Biochemist: The target is a response regulator transcription factor from Sphingobium, possibly just one domain of it.

Target sequence: MTPASIVICDDHPLLVRGLADLIAGSDRFRVVATCGDGMHGLSAISALRPDLAVIDIAMPKMNGLELFVQARAAGWTGRGLLLTAAISDDETVHAVAAGVNGIVLKETAGTTLIDALEAVLAGQRWMPPDVLQAAVGRARASRDNSPLAMLTPREREVALMIADGRSNREAASALGLSEGTIKTHIRTIFEKLGADNRTAVALLVARSGARSEISFRR

Starting minibinder: MREGESDEEYYKRVKKKLKEFAERVSKIKDEDEFLDEIEKFLNEYIKPRKPHKLTMDLSQIFYKYMNR

In silico complex, binder last:
Amino acid sequence: MTPASIVICDDHPLLVRGLADLIAGSDRFRVVATCGDGMHGLSAISALRPDLAVIDIAMPKMNGLELFVQARAAGWTGRGLLLTAAISDDETVHAVAAGVNGIVLKETAGTTLIDALEAVLAGQRWMPPDVLQAAVGRARASRDNSPLAMLTPREREVALMIADGRSNREAASALGLSEGTIKTHIRTIFEKLGADNRTAVALLVARSGARSEISFRR
Amino acid sequence: MREGESDEEYYKRVKKKLKEFAERVSKIKDEDEFLDEIEKFLNEYIKPRKPHKLTMDLSQIFYKYMNR
């Protein structure tokens, strides 16, 4: 009866020690490596082919979800359990789509990790209810703002005016702002959306399905 | 939820309900209605008892719908 092998990937050394000690208290698991970043984690998973990987999402070099996806692409068939301190829509969507086998919150790992590892090893999946609740809440919010959700309300008003083809002067007049303030908003909008010109912003607005007001065709 | 029901009995009962739920919600066209149904199932069947595996199963139904 050989213990299931585990690689731990997390850039917080005291947490890694605590997780390894917790796991060492079980006859069912054995930590075979610990790694402080995603690049070393990928190397360890490739070389050791562990039964399980416990992977922190927020790591330098390569985040934990990227690590899981790349390990899968390289042929690893073990089971991945993602540790997270906070939940975001993008990470949760990608984690489920990528086929991670479990999600554990760092704040409760001390009491839930062993149960989660046992369940995942047994072919089950593990996710706290609060993770899904947060994802539903984010879906409601992003539906109203679509890809414009990372903009503040003022930035969104400016982005919509740019998409309508209004000049900086026209946008400033409509919003009661100076042209200098409009230019500052536009720079921030370009940075946040990854757009390099006004036409790119207009295309993002149109393409997003987040055409918020667009039940009217032009 | 039933008084005196073991966690394993509860898990089996809710797993059966989840299969029926998945079929029903796949036909919902209104996204707000779909999100309401997910939250209702979550609050009624998932949050009272710690069936974390069922949370992941419910989340796959959610993300399948949201990504179509």

Every structure and outcome here is a model's prediction, not a measurement.

The first trial is F62M, in the binder's third helix. What happens?

Structural biologist: The ranking hardly moves, so Phe62 stays. Its ring lies against the target's Leu132, Ala135, Val136 and Ala139. Methionine reaches only Ala135 and Val136, but that flexible, nonpolar chain apparently suffices.

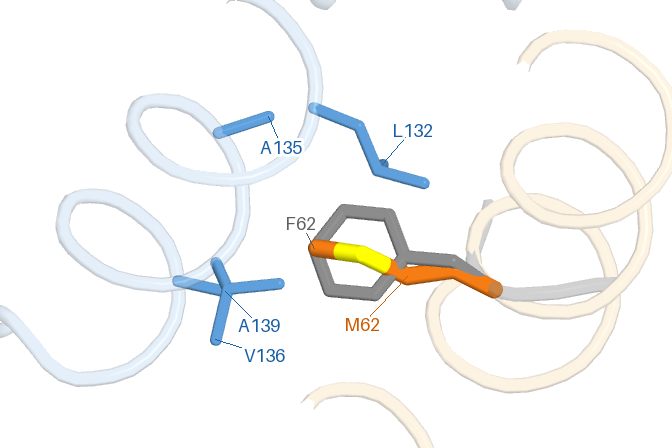
F62M beside target Leu132, Ala135, Val136 and Ala139, with the old side chain gray, the new one orange and target residues blue. Each close-up shows one of several predicted models, with close polar atoms joined by dashes; only those that persist from model to model count as bonds in the text.

Biochemist: What about M56F+L58Y, in the same helix?

Structural biologist: The pair ranks worse and is dropped. The binder shifts, and position 56 trades the target's Val96, Arg125 and Met127 for Ala119, Gln124 and Trp126. Tyr58 touches target Leu132, as leucine did. Either larger side chain could be responsible.

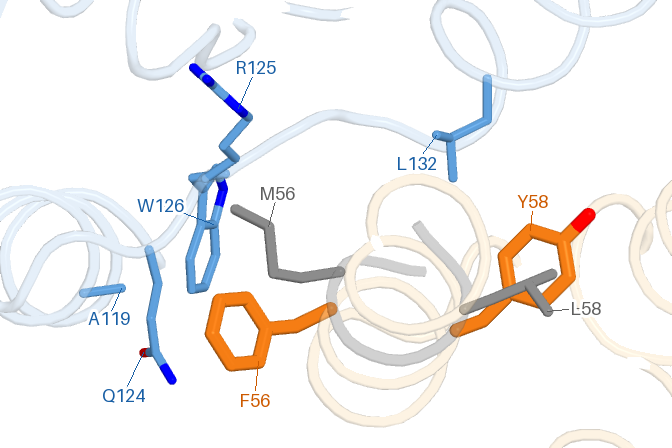
M56F+L58Y with target Ala119, Gln124, Arg125, Trp126 and Leu132.

Biochemist: And I46M, in the second helix?

Structural biologist: The calculation is indifferent, and isoleucine remains. It rests on the target's Pro129, which methionine only grazes, suggesting that this contact contributes little.

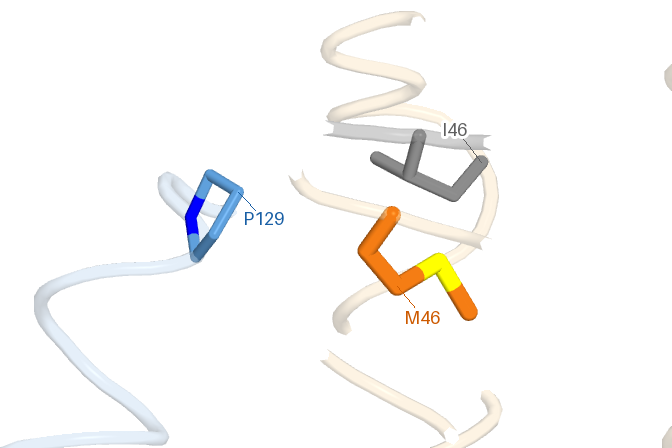
I46M near target Pro129.

Biochemist: How does K53S fare, early in the third helix?

Structural biologist: It is favored by the calculation and becomes the incumbent. Lysine lay against the target's Gln124 and Arg125, with a backbone hydrogen bond to the latter, while serine scarcely reaches either. Removing a positive charge near that arginine may help.

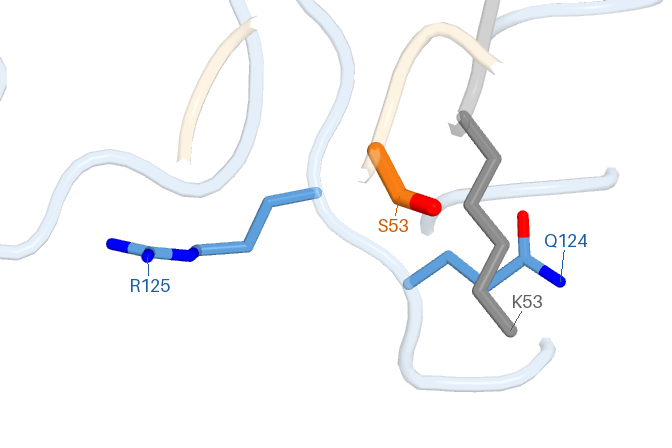
K53S beside target Gln124 and Arg125.

Biochemist: Back in the second helix, what does L35E do?

Structural biologist: It is predicted to weaken binding sharply, so leucine stays. Leu35 covers the target's Val136, Ala139 and Arg140. Glutamate forms salt bridges with Arg140 and Arg143 but loses Ala139, and binder His52 loses its backbone hydrogen bond to target Met127. The ion pairs probably cannot repay placing a charge on a nonpolar patch.

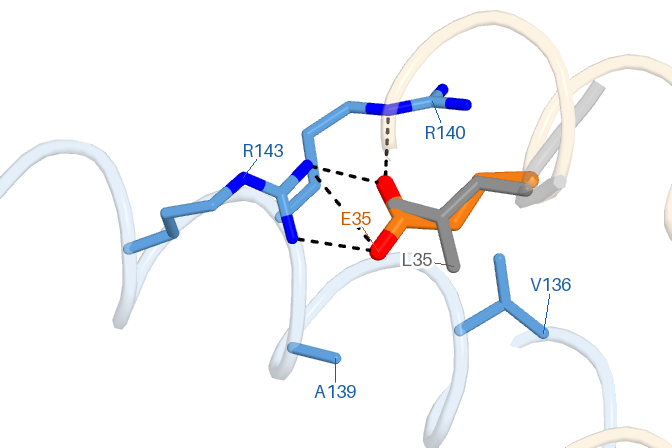
L35E with target Val136, Ala139, Arg140 and Arg143.

Biochemist: And L35H?

Structural biologist: This is disfavored and set aside. Histidine touches the same target residues as leucine, so the difference may lie in its flatter, more polar side chain.

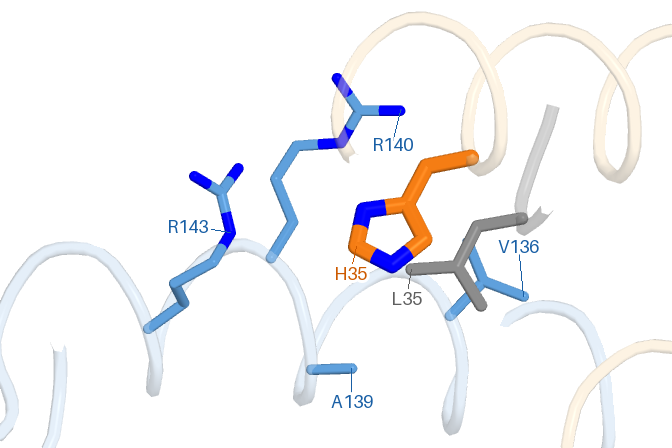
L35H with target Val136, Ala139, Arg140 and Arg143.

Biochemist: What comes of L35I+M56W?

Structural biologist: The design is more likely to bind, by the model, and both substitutions carry forward. Ile35 keeps the target's Ala139 and Arg140 but leaves Val136. Trp56 retains methionine's contacts with target Gly102, Ile103, Arg125 and Met127, and adds Val96, Val100 and Asn101. The broad indole plausibly fills this site better, though neither substitution appears alone, so the credit cannot be divided.

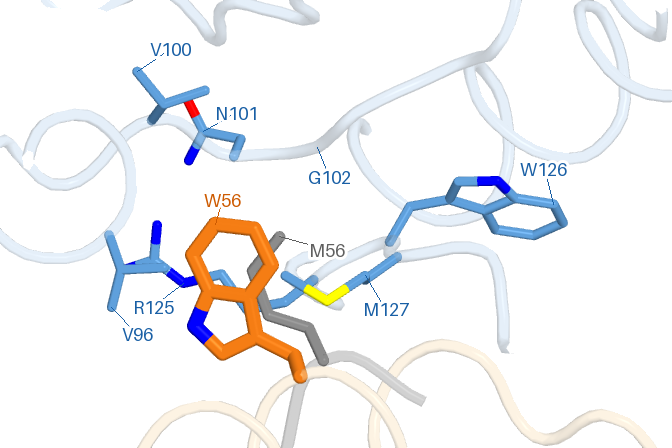
M56W among target Val96, Val100, Asn101, Gly102, Arg125, Trp126 and Met127.

Biochemist: Then I35P?

Structural biologist: It ranks far worse, and Ile35 stays. Proline keeps target Arg140 but loses Ala139, and the binder moves, giving up salt bridges to target Arg156. Lacking a backbone amide hydrogen, proline may also distort the helix.

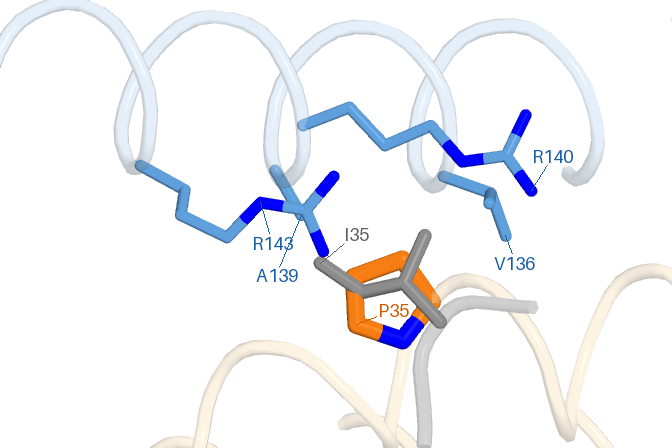
I35P with target Val136, Ala139, Arg140 and Arg143.

Biochemist: What about Y63F, late in the third helix?

Structural biologist: The prediction is essentially unchanged, leaving tyrosine in place. Phenylalanine cannot make its hydrogen bond to target Asp89 and exchanges Phe216 for Ala135, but still meets Asp89, Thr92 and Val93. The hydroxyl looks dispensable.

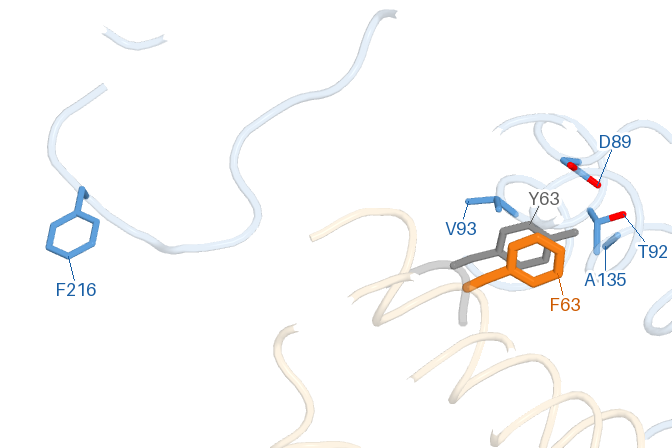
Y63F among target Asp89, Thr92, Val93, Ala135 and Phe216.

Biochemist: And S59N, a helical turn earlier?

Structural biologist: The calculation strongly disfavors it, so serine remains. Ser59 sits against the target's Met127 and Leu132. Asparagine instead touches Trp126 and hydrogen-bonds to the Met127 backbone, while the binder shifts and its Asp36 loses a salt bridge to target Arg140. There may be too little room for the amide.

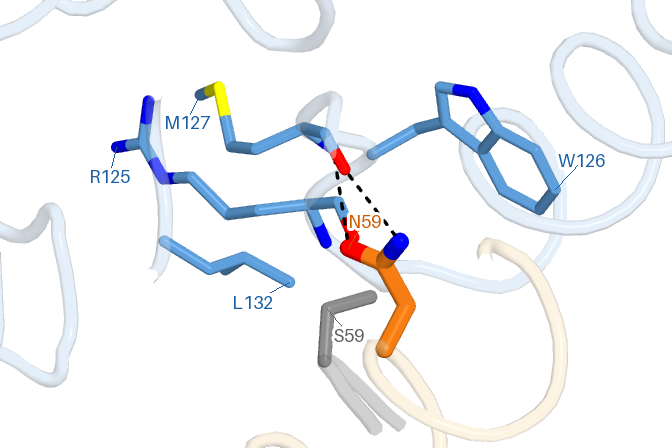
S59N near target Arg125, Trp126, Met127 and Leu132.

Biochemist: How does K47M do, in the second helix?

Structural biologist: It is predicted to strengthen binding and joins the incumbent. Lysine hydrogen-bonded to the target's Gln133, whereas methionine lies against both Gln133 and Pro129. Covering the proline ring is perhaps worth more than a hydrogen bond that competes with water.

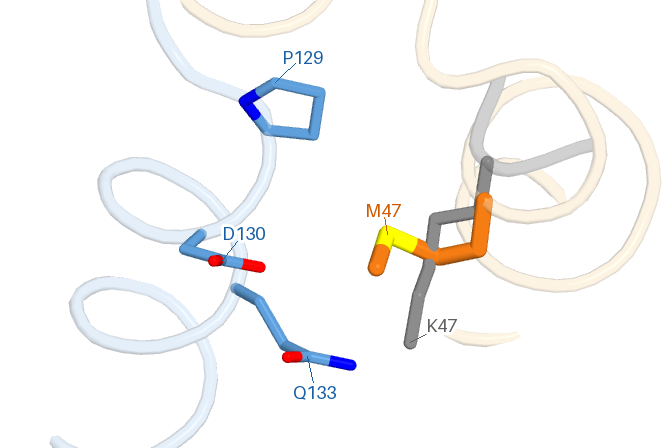
K47M beside target Pro129, Asp130 and Gln133.

Biochemist: What does S59W do?

Structural biologist: It makes the design less likely to bind, by the model, and is discarded. Tryptophan keeps the target's Met127 and Leu132 and adds Thr92, Val93 and Val96, but binder Tyr63 loses Thr92 and its hydrogen bond to Asp89. As with asparagine, crowding is a reasonable inference.

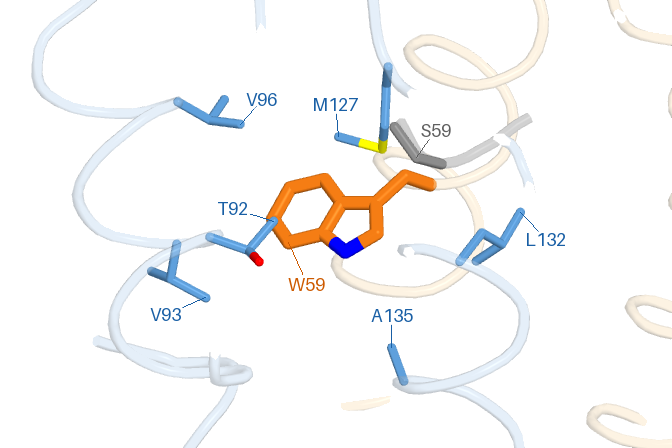
S59W among target Thr92, Val93, Val96, Met127, Leu132 and Ala135.

Biochemist: And K50R, in the loop between the second and third helices?

Structural biologist: This ranks better and is carried forward. Arginine preserves lysine's contact with target Pro129 and adds a salt bridge to Asp130. Its longer reach and broad guanidinium group probably suit that carboxylate.

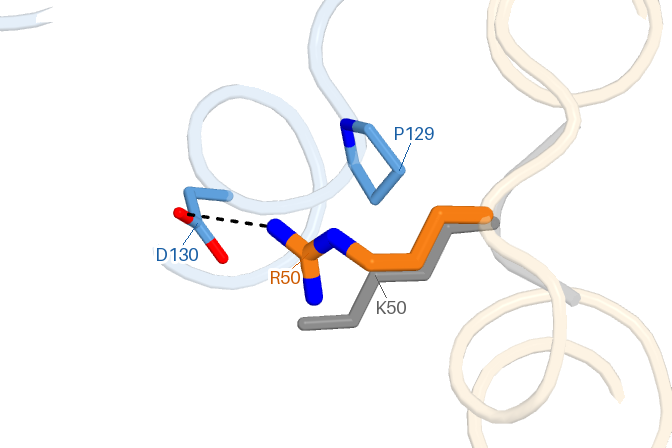
K50R with target Pro129 and Asp130.

Biochemist: What about D32S, near the start of the second helix?

Structural biologist: Predicted binding weakens, so Asp32 stays. Aspartate forms a salt bridge with the target's Arg143, which the short, neutral serine merely brushes. The lost charge pairing is the likely cause.

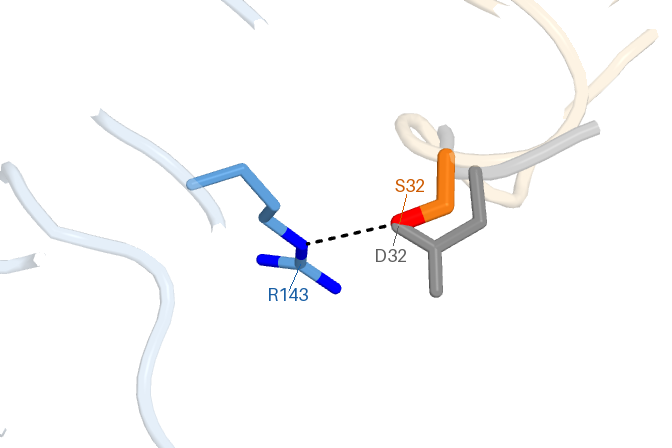
D32S near target Arg143.

Biochemist: And F62L?

Structural biologist: The calculation disfavors it, and phenylalanine is retained. Leucine just skims target Leu132 and abandons Ala135, Val136 and Ala139. Since the longer methionine was tolerated, reach seems to matter more than aromaticity.

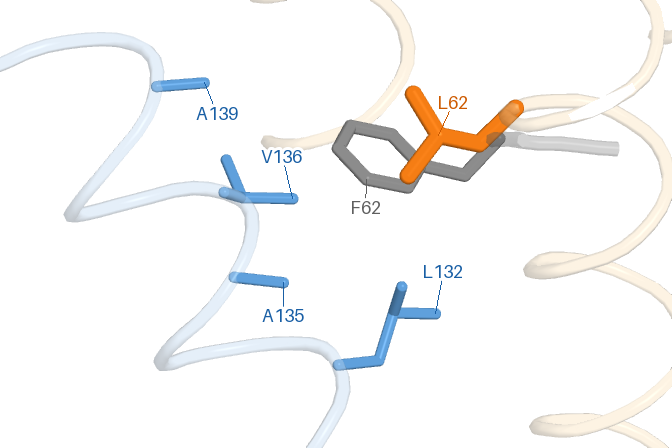
F62L beside target Leu132, Ala135, Val136 and Ala139.

Biochemist: How does S53T fare?

Structural biologist: It ranks worse, so serine stays. Threonine makes firmer contact with target Gln124, but binder Trp56 loses target Asn101 and binder Tyr63 loses Asp89. Its branched side chain may nudge the helix, though the contacts give no clear explanation.

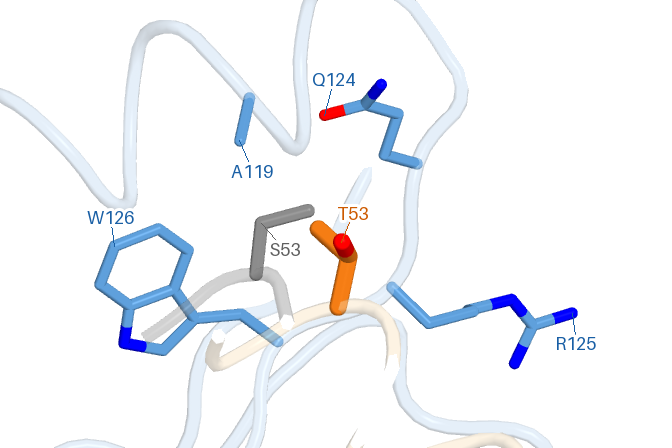
S53T near target Ala119, Gln124, Arg125 and Trp126.

Biochemist: Which design is best overall?

Structural biologist: The one carrying L35I+K47M+K50R+K53S+M56W. It ranks far better than the start, and its predicted interface is confident.

Final sequence: MREGESDEEYYKRVKKKLKEFAERVSKIKDEDEFIDEIEKFLNEYIMPRRPHSLTWDLSQIFYKYMNR

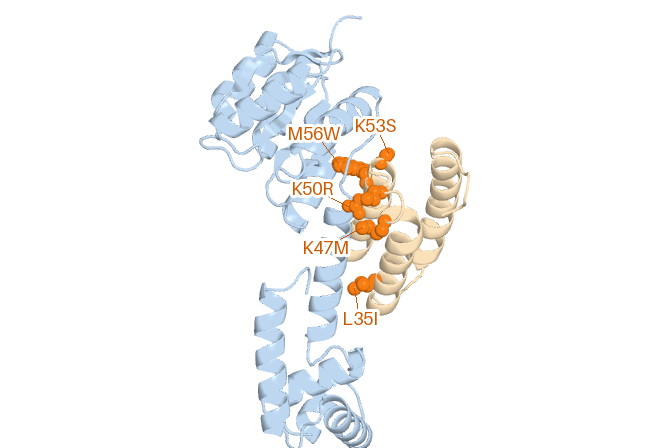
The final complex, with the target pale blue, the binder pale orange and side chains that differ from the start as orange spheres.

Biochemist: What does this target want from a binder?

Structural biologist: The predictions favor a nonpolar center flanked by complementary charges. On the binder's third helix, that means a far-reaching hydrophobic residue at 62 over target Leu132 to Ala139, an aromatic ring at 63, and small serines at 53 and 59. Trp56 lies by target Val96 and Met127, although its gain comes paired with Ile35. Binder His52 holds a backbone hydrogen bond to Met127 but is never varied.

On the second helix and loop, they favor an aliphatic residue at 35, methionine at 47 over target Pro129, and arginine at 50 facing target Asp130. Binder Asp32 pairs with target Arg143, while the unvaried Asp36 and Glu39 pair with target Arg140.

They argue against polar residues or proline at 35, larger side chains at 53 or 59, leucine at 62, and removing the charge at 32. A new contact or salt bridge is not enough when it unsettles the surrounding fit.